# Nanobody mutations at the interface with a CARD domain-containing protein

The target is a CARD domain-containing protein from Percomorphaceae.

Target sequence: MLFSVRSQFVDAVSDPVLNKMLDQLLQQDIINDEEKDSVATKTKADKARTLIDMVRKKGARASSDVIKLIRKLDVHLSEKLHLS

Starting nanobody, numbered sequentially along the chain: QVQLVESGGGLVQPGGSLRLSCAASGFDFEYADNYWVRQAPGKGPEWLSHMSALGGTTKYTDSVKGRFTISRDNAKNTLYLQMNSLKPDDTAVYYCVAGFGLFEFEPYWGQGTQVTVSS

Predicted complex (target, then binder):
């Protein structure tokens, strides 16, 4: 049975952490300005879903980079998602 | 290109041990959810063990708990299954599987390695 934590992430992540994640992903060239701007006006939940979906489309390397980011930026979120 | 390649299968007597390996390329096992799955002839797949991303949790199905151990060597990008006290019922093709539970895209599967437990 495949492990899944998408809904836990959407529920638990804070808007400040999401904004930091988007800034870092832009800085690392994982997303571009258009992708970051596309989420700028979304609600927290929609922003979180959009971030996950953008990263999924970019593949396993981008997915790994986001997991590293979560661990770095929010240790409590990381623990809730079993990423510690 | 993502690739998972299992090895270490073979023929072993009941009560014996085997260690399966799964080498990954194209991504790092450390940041993925890792699984061992087996499929015996004429049966559906049985999900044996899960190691979460970063090693936060490990789980085993009851049929192998206490006998099988999942582990990972991040430097070699390799997942292992140590199988002890093997029984004829453990005869199956064993698959290495990797996914990302946060992102929910289709998991990667290896080609499988045959394990046969017979006296």
């Amino acid at each position: 049975m495949l492990f899944s934590v998408r809904s836990q992430f959407v529920d638990a992540v804070s808007d400040p952490v999401l904004n930091k994640m988007l800034d870092q992903l832009l800085q690392q060239d994982i997303i571009n300005d258009e992708e970051k701007d596309s989420v700028a006006t979304k609600t927290k939940a929609d922003k979180a879903r959009t971030l996950i979906d953008m990263v999924r489309k970019k593949g396993a390397r981008a997915s790994s980079d986001v997991i590293k980011l979560i661990r770095k930026l929010d240790v409590h979120l990381s623990e809730k998602l079993h990423l510690s | 290109q993502v690739q998972l390649v299992e090895s270490g299968g073979g023929l072993v007597q009941p009560g014996g041990s085997l260690r399966l390996s799964c080498a990954a390329s194209g991504f790092d096992f450390e940041y993925a959810d890792n699984y061992w799955v087996r499929q015996a002839p004429g049966k559906g797949p049985e999900w044996l063990s899960h190691m979460s991303a970063l090693g936060g949790t490990t789980k085993y199905t009851d049929s192998v708990k206490g006998r099988f151990t999942i582990s990972r060597d991040n430097a070699k990008n390799t997942l292992y299954l140590q199988m002890n006290s093997l029984k004829p019922d453990d005869t199956a093709v064993y698959y290495c599987v990797a996914g990302f539970g946060l992102f929910e895209f289709e998991p990667y599967w290896g080609q499988g390695t045959q394990v046969t437990v017979s006296s």

All structures and binding changes described here came from computational prediction, and none was measured.

## The target surface around A60 and S64

Y31->R/F100->D: predicted binding deteriorated sharply versus the parent, the starting nanobody. In CDR1, Y31 had rested against target S64, I67 and K68, while F100 in CDR3 covered target A60 and S63. The mutant could not be placed reliably on the target. Replacing both rings with charged groups probably removed useful packing, and the parent was kept.

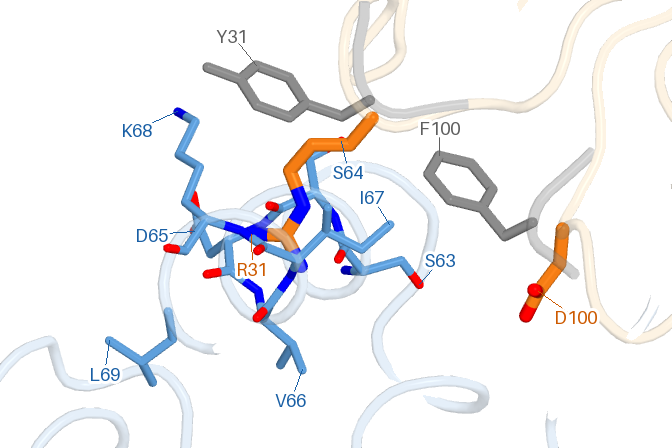
Y31->R/F100->D laid onto the parent's pose near target S63, S64, I67 and K68, with old side chains gray, new ones orange and target residues blue. Throughout, dashed lines are the polar contacts of just the one model drawn; the description keeps to bonds found in a majority of the models.

Y35->L/F100->V/Y108->F was predicted to be highly unfavorable for binding and was dropped. Nanobody Y35 had touched target L2 and hydrogen-bonded to the backbone of target F3, a bond that leucine's side chain cannot make. Valine offered less surface than F100, while Y108 in CDR3 had only grazed target A60. With no dependable pose, the cause remained uncertain.

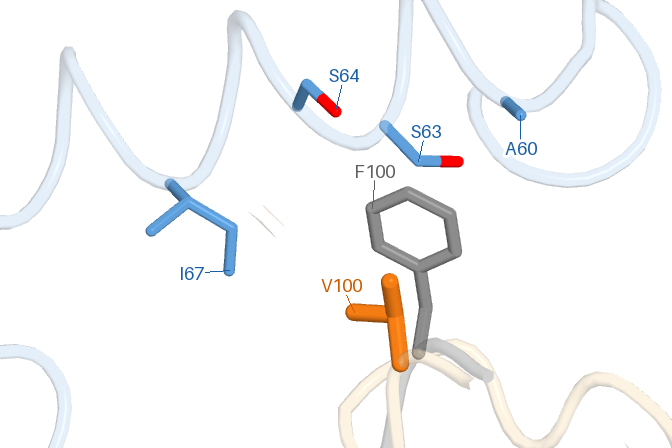
F100->V beside target A60, S63, S64 and I67.

Following L54->F/F100->Y/Y108->F, the nanobody was predicted to bind more strongly, and this mutant became the parent. Y100 preserved the ring's packing and added hydrogen bonds to target S64 and the backbone of target A60. F108 settled against the same alanine. In CDR2, F54 kept leucine's contacts with target I67, R71 and L83, although nanobody S52 and T57 lost touch with target H82. Closer CDR3 contacts may have helped, but no mutation was tested alone.

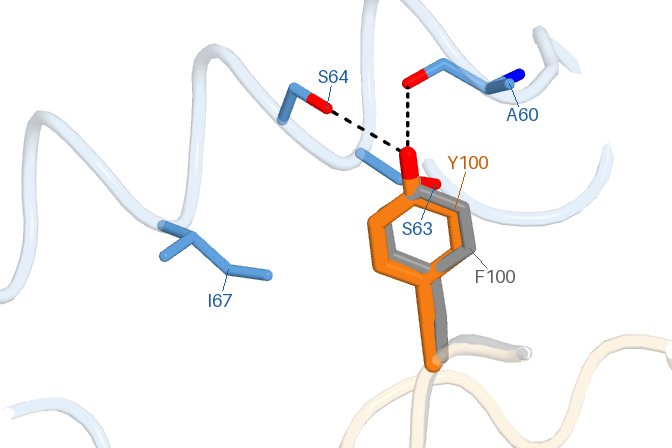
F100->Y beside target A60, S63, S64 and I67.

## CDR3 and the target's N-terminal segment

According to the structural model, D33->T/L102->A greatly decreased binding, so the parent stayed. D33 in CDR1 had lain against target F3, and L102 in CDR3 had occupied a hydrophobic patch formed by target V5, F9 and I52. No reliable complex emerged. Alanine was probably too short to fill that patch, though the change at position 33 could also have contributed.

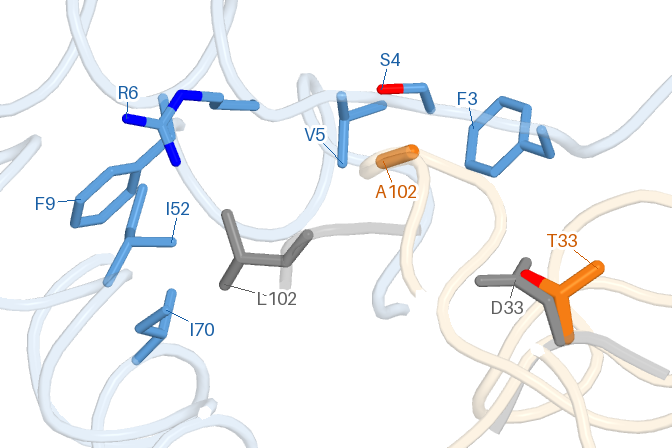
L102->A/D33->T laid onto the parent's pose near target F3, V5, F9 and I52.

G101->E/F108->Y: predicted binding improved over the parent, and both mutations were carried forward. G101 in CDR3 had formed a backbone hydrogen bond with target V5, whereas E101 packed against that residue. The restored Y108 still touched target A60. Nanobody S52 and T57 regained target H82, while framework residues Y35 and W47 released target L2, and Y35 lost its bond to target F3. Those framework contacts therefore seemed dispensable.

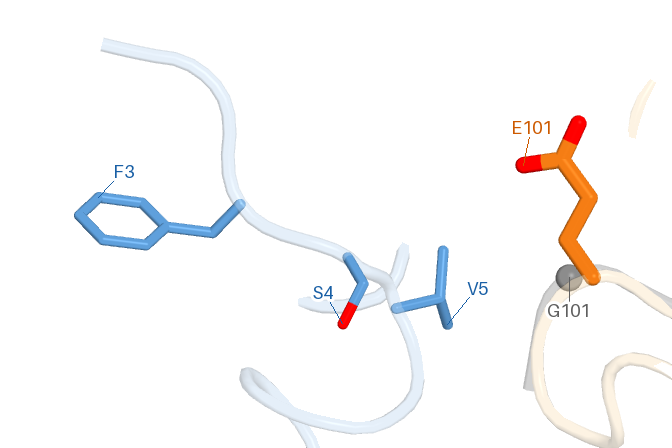
G101->E beside target F3, S4 and V5.

L102->V/E104->H was strongly unfavorable for predicted binding and was rejected. V102 still touched target V5 and F9 but exchanged target I52 for I67. Nearby in CDR3, E104 had lain against target R6, while H104 hydrogen-bonded to target S4 instead. A poorer fit in the hydrophobic patch or the loss of an acid near arginine could have outweighed that new bond.

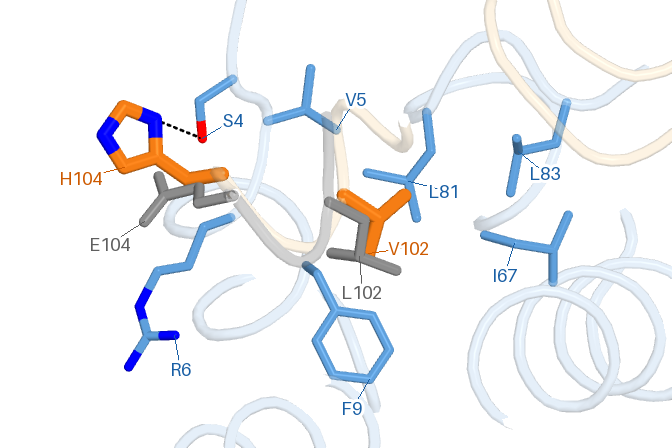
L102->V/E104->H near target S4, V5, R6, F9 and I67.

## The CDR loops around target I67

Following Y31->D/F54->W/G56->N, the nanobody was expected to bind more weakly, and the parent was retained. D31 hydrogen-bonded to target S64, and both it and nanobody D28 formed salt bridges with target K68. W54 kept target I67 and R71 but lost L83. Position 56 in CDR2 went from brushing target S84 to brushing H82. The new polar contacts apparently did not make up for altered aromatic packing.

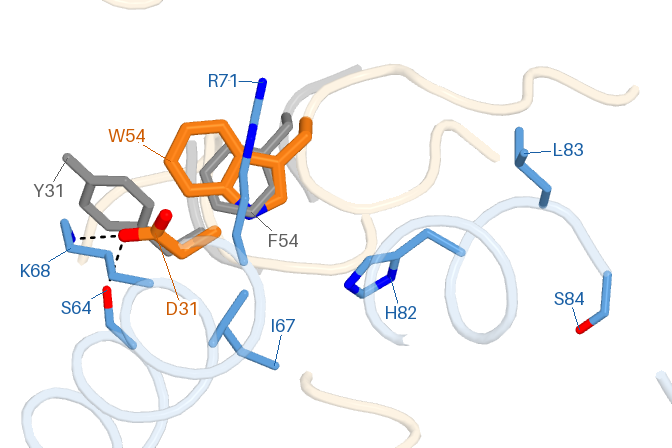
F54->W/Y31->D near target S64, I67, K68, R71 and L83.

According to the structural model, F27->M/L102->W/E104->H decreased binding substantially, leaving the parent in place. F27 in CDR1 had packed against target A60, and the mutant had no trustworthy pose. Tryptophan may have been too bulky for the patch that held L102, just as alanine and valine may have been too small. However, histidine at 104 was also shared with an earlier weakened mutant.

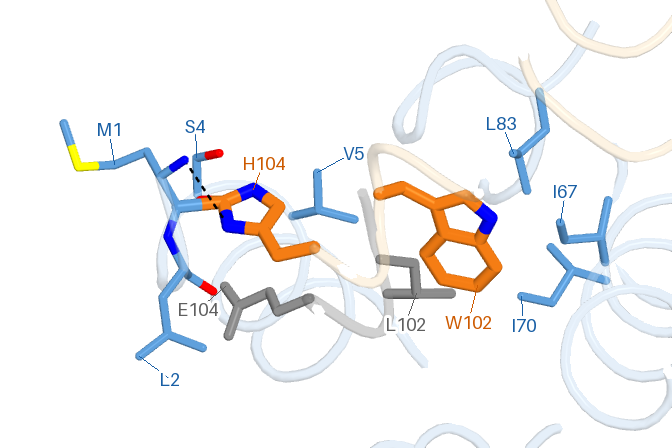
L102->W/E104->H near target S4, V5, I67, I70 and L83.

A53->H/G56->Q/F103->T: predicted binding fell far below that of the parent, which was kept. F103 in CDR3 had nestled among target I52, V55, R56, S63, V66 and I67, with its backbone hydrogen-bonded to target R56. A small, polar threonine would be expected to leave much of this largely hydrophobic pocket empty. A53 and G56 in CDR2 had made only glancing contacts, and the uncertain pose left the effect of enlarging them unclear.

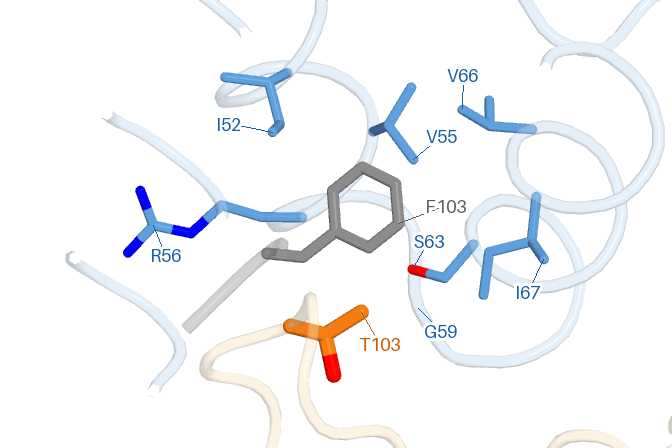
F103->T among target I52, V55, R56, S63, V66 and I67.

A53->V/F54->W/F103->W was predicted to be very unfavorable for binding and was discarded. W103 remained in the pocket and hydrogen-bonded to target S63, but lost target I67 and the backbone bond to target R56. W54 spread onto target I70, S78, L81 and H82, while V53 stayed peripheral. Nanobody S52 and T57 lost target H82. The larger rings may have shifted the loops out of their preferred positions.

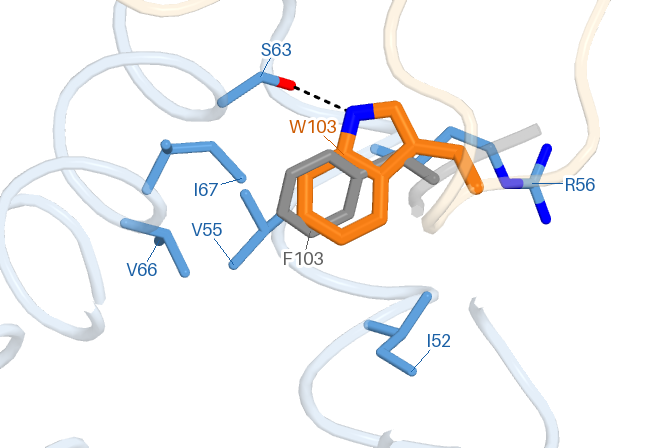
F103->W among target I52, V55, R56, S63, V66 and I67.

## CDR2 near target H82 and CDR3 near target S63

Following G56->D/Y100->F/F105->E, the nanobody was predicted to bind more strongly, making this mutant the new parent. Where glycine had scarcely reached the target, D56 formed a salt bridge with target R71 and a hydrogen bond with H82, despite lying near the acidic target E79. In CDR3, E105 kept phenylalanine's packing on target R56, lost G59 and hydrogen-bonded to S63. Nanobody D28 also gained a salt bridge with target R61.

Acids near arginines plausibly helped, though the individual effects were not separated. The return to F100 gave up tyrosine's hydrogen bonds, suggesting that they were not essential.

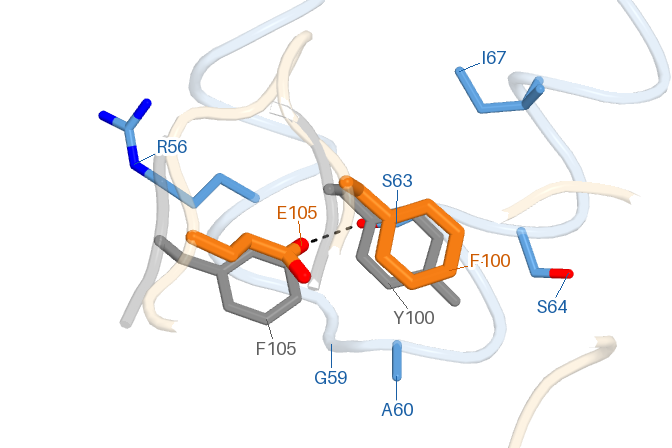
Y100->F/F105->E near target R56, G59, A60, S63 and S64.

According to the structural model, G26->Y/D56->R/F100->T sharply decreased binding, and the parent stayed. No reliable pose was found. Arginine put a positive charge where nanobody D56 had paired with target R71, and threonine removed the ring that had covered target A60, S63 and S64. Either could have been costly. G26 in CDR1 had only skimmed target A60 and R61.

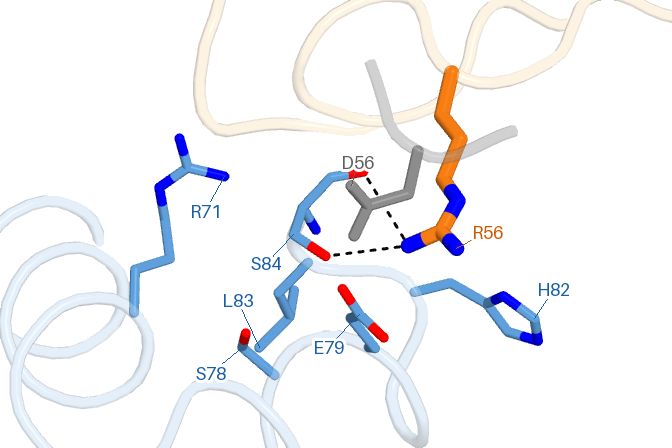
D56->R near target R71, E79, H82 and S84.

A53->R/F103->I: predicted binding deteriorated severely, and the mutant, which had no dependable pose, was set aside. In this parent, A53 sat against target H82 and hydrogen-bonded to it through the backbone, so arginine may have crowded the site. Isoleucine kept position 103 hydrophobic, but its branched shape probably could not reproduce phenylalanine's fit in the pocket.

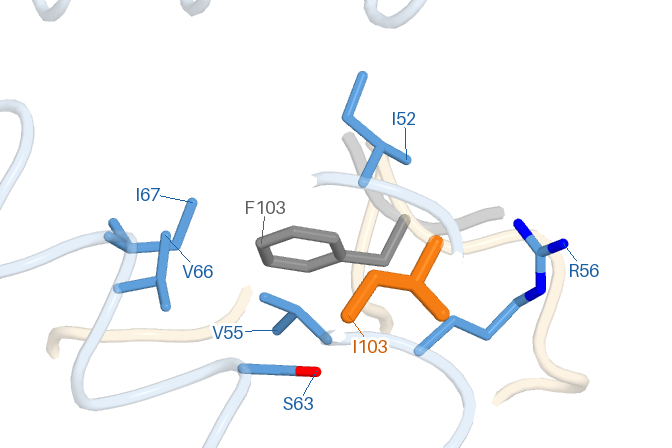
F103->I laid onto the parent's pose among target I52, V55, R56, S63, V66 and I67.

## The surfaces around target R56 and R71

D56->L/E105->K/Y108->I was markedly unfavorable for predicted binding and was not kept. L56 touched target E79 but gave up aspartate's interactions with target R71 and H82. K105 hydrogen-bonded to the backbone of target R56 and K58, yet lost the bond to S63 and brought positive charge to a basic region. I108 only grazed target A60. Poorer charge matching was a plausible cause.

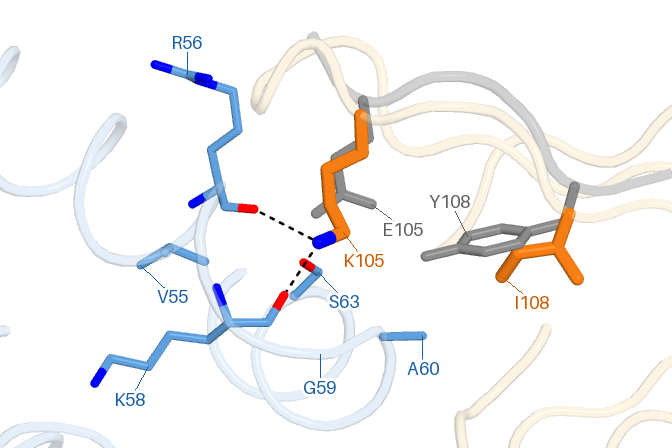
E105->K/Y108->I near target R56, K58, A60 and S63.

Following D56->R/K59->I, the nanobody was expected to bind much more weakly, so the parent was retained. Nanobody R56 merely brushed target S84, with no link to target R71 or H82. In CDR2, K59 had hydrogen-bonded to the backbone of target S84, whereas I59 made no lasting contact. Nanobody S52, A53 and F54 also lost their packing on target H82, suggesting that the polar contacts had helped position the loop.

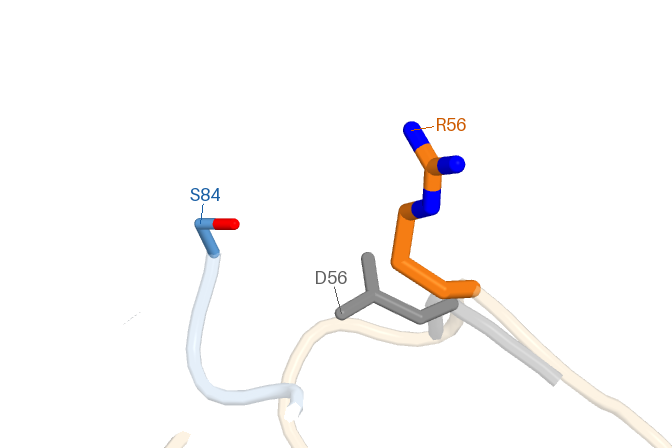
D56->R near target S84, with the parent laid onto the mutant's pose.

According to the structural model, E101->Y/F103->M/Y108->F greatly decreased binding, and the parent remained. The mutant could not be positioned with confidence. F108 had appeared in an improved mutant, which made the other mutations likelier causes. Flexible methionine may have filled the pocket less well than F103, while tyrosine may have been too large where E101 met target V5.

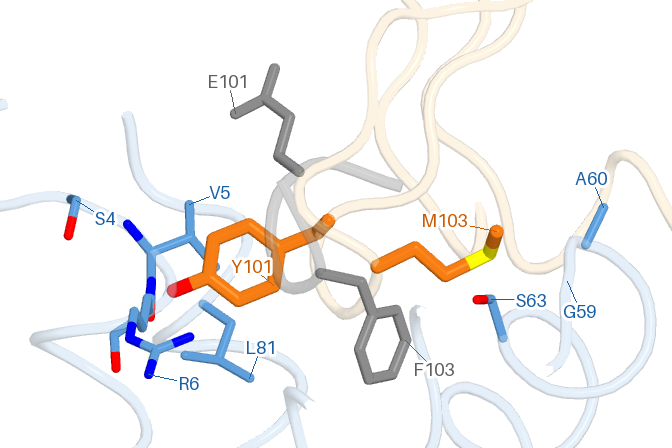
F103->M/E101->Y laid onto the parent's pose near target V5, R6, A60 and S63.

G26->Y/F54->D/D56->N: predicted binding deteriorated steeply, and the mutant was rejected. D54 formed a backbone hydrogen bond with target H82 and touched L83 and S84, but abandoned the ring's packing on target I67 and R71. Neutral N56 lost the salt bridge and only skimmed target S84. Y26 found no steady partner, and nanobody D28 lost its bonds to target R61 and S64. Moving the acid from position 56 to 54 apparently replaced neither the original charge pair nor the ring.

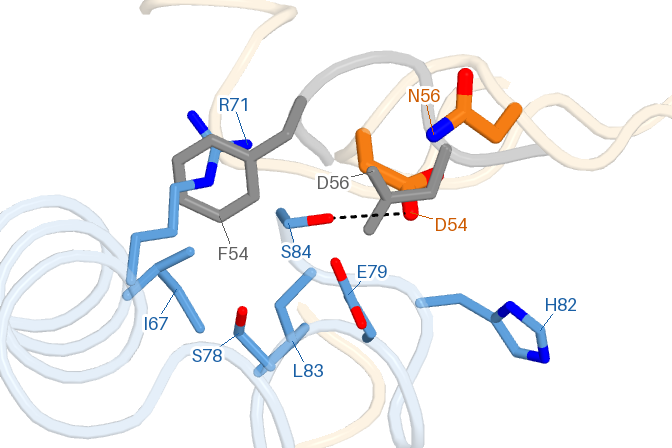
F54->D/D56->N near target I67, R71, H82, L83 and S84.

## What the predictions favor for this target

The best design overall came from G56->D/Y100->F/F105->E and differed from the start by L54->F/G56->D/G101->E/F105->E. It was predicted to bind far better than the starting nanobody, with a confidently modelled interface.

Final nanobody: QVQLVESGGGLVQPGGSLRLSCAASGFDFEYADNYWVRQAPGKGPEWLSHMSAFGDTTKYTDSVKGRFTISRDNAKNTLYLQMNSLKPDDTAVYYCVAGFELFEEEPYWGQGTQVTVSS

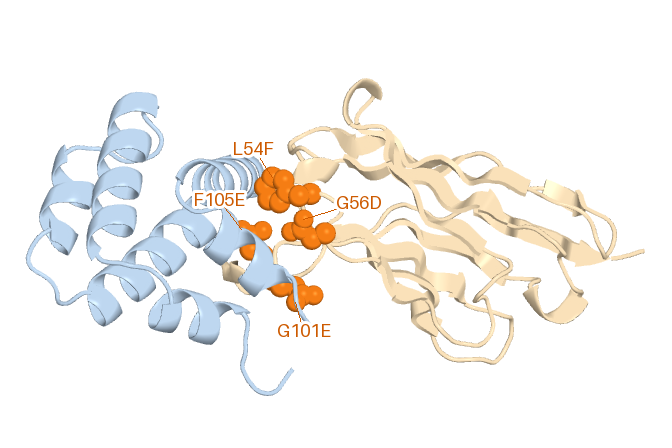
The whole final complex, with the target pale blue, the nanobody pale orange and side chains that differ from the start as orange spheres.

The predictions favored a closely fitted hydrophobic core in CDR3. Nanobody L102 covered target V5, F9, I52 and I67, while F103 filled the adjoining pocket lined by target I52, V55, V66 and I67. Every mutant that replaced either residue fared much worse, although each carried other mutations too. Around this core, the favored designs had aromatic side chains: phenylalanine or tyrosine at 100 and 108 against target A60, Y31 along target S64, I67 and K68, and F54 against target I67 and R71.

At the edges, the predictions favored acids facing the target's arginines: nanobody D56 with target R71, D28 with target R61, E104 beside target R6 and E105 beside target R56. Glutamate also suited position 101, against target V5. In CDR2, a small A53 lay against target H82, and K59 bonded to the backbone of target S84.

The changes to avoid, on this computed evidence, were resizing or reshaping positions 102 and 103, removing the ring at 31, 54 or 100, enlarging 53, placing tryptophan at 54, and replacing the acids at 56, 104 or 105. New hydrogen bonds did not rescue mutants that disturbed these features.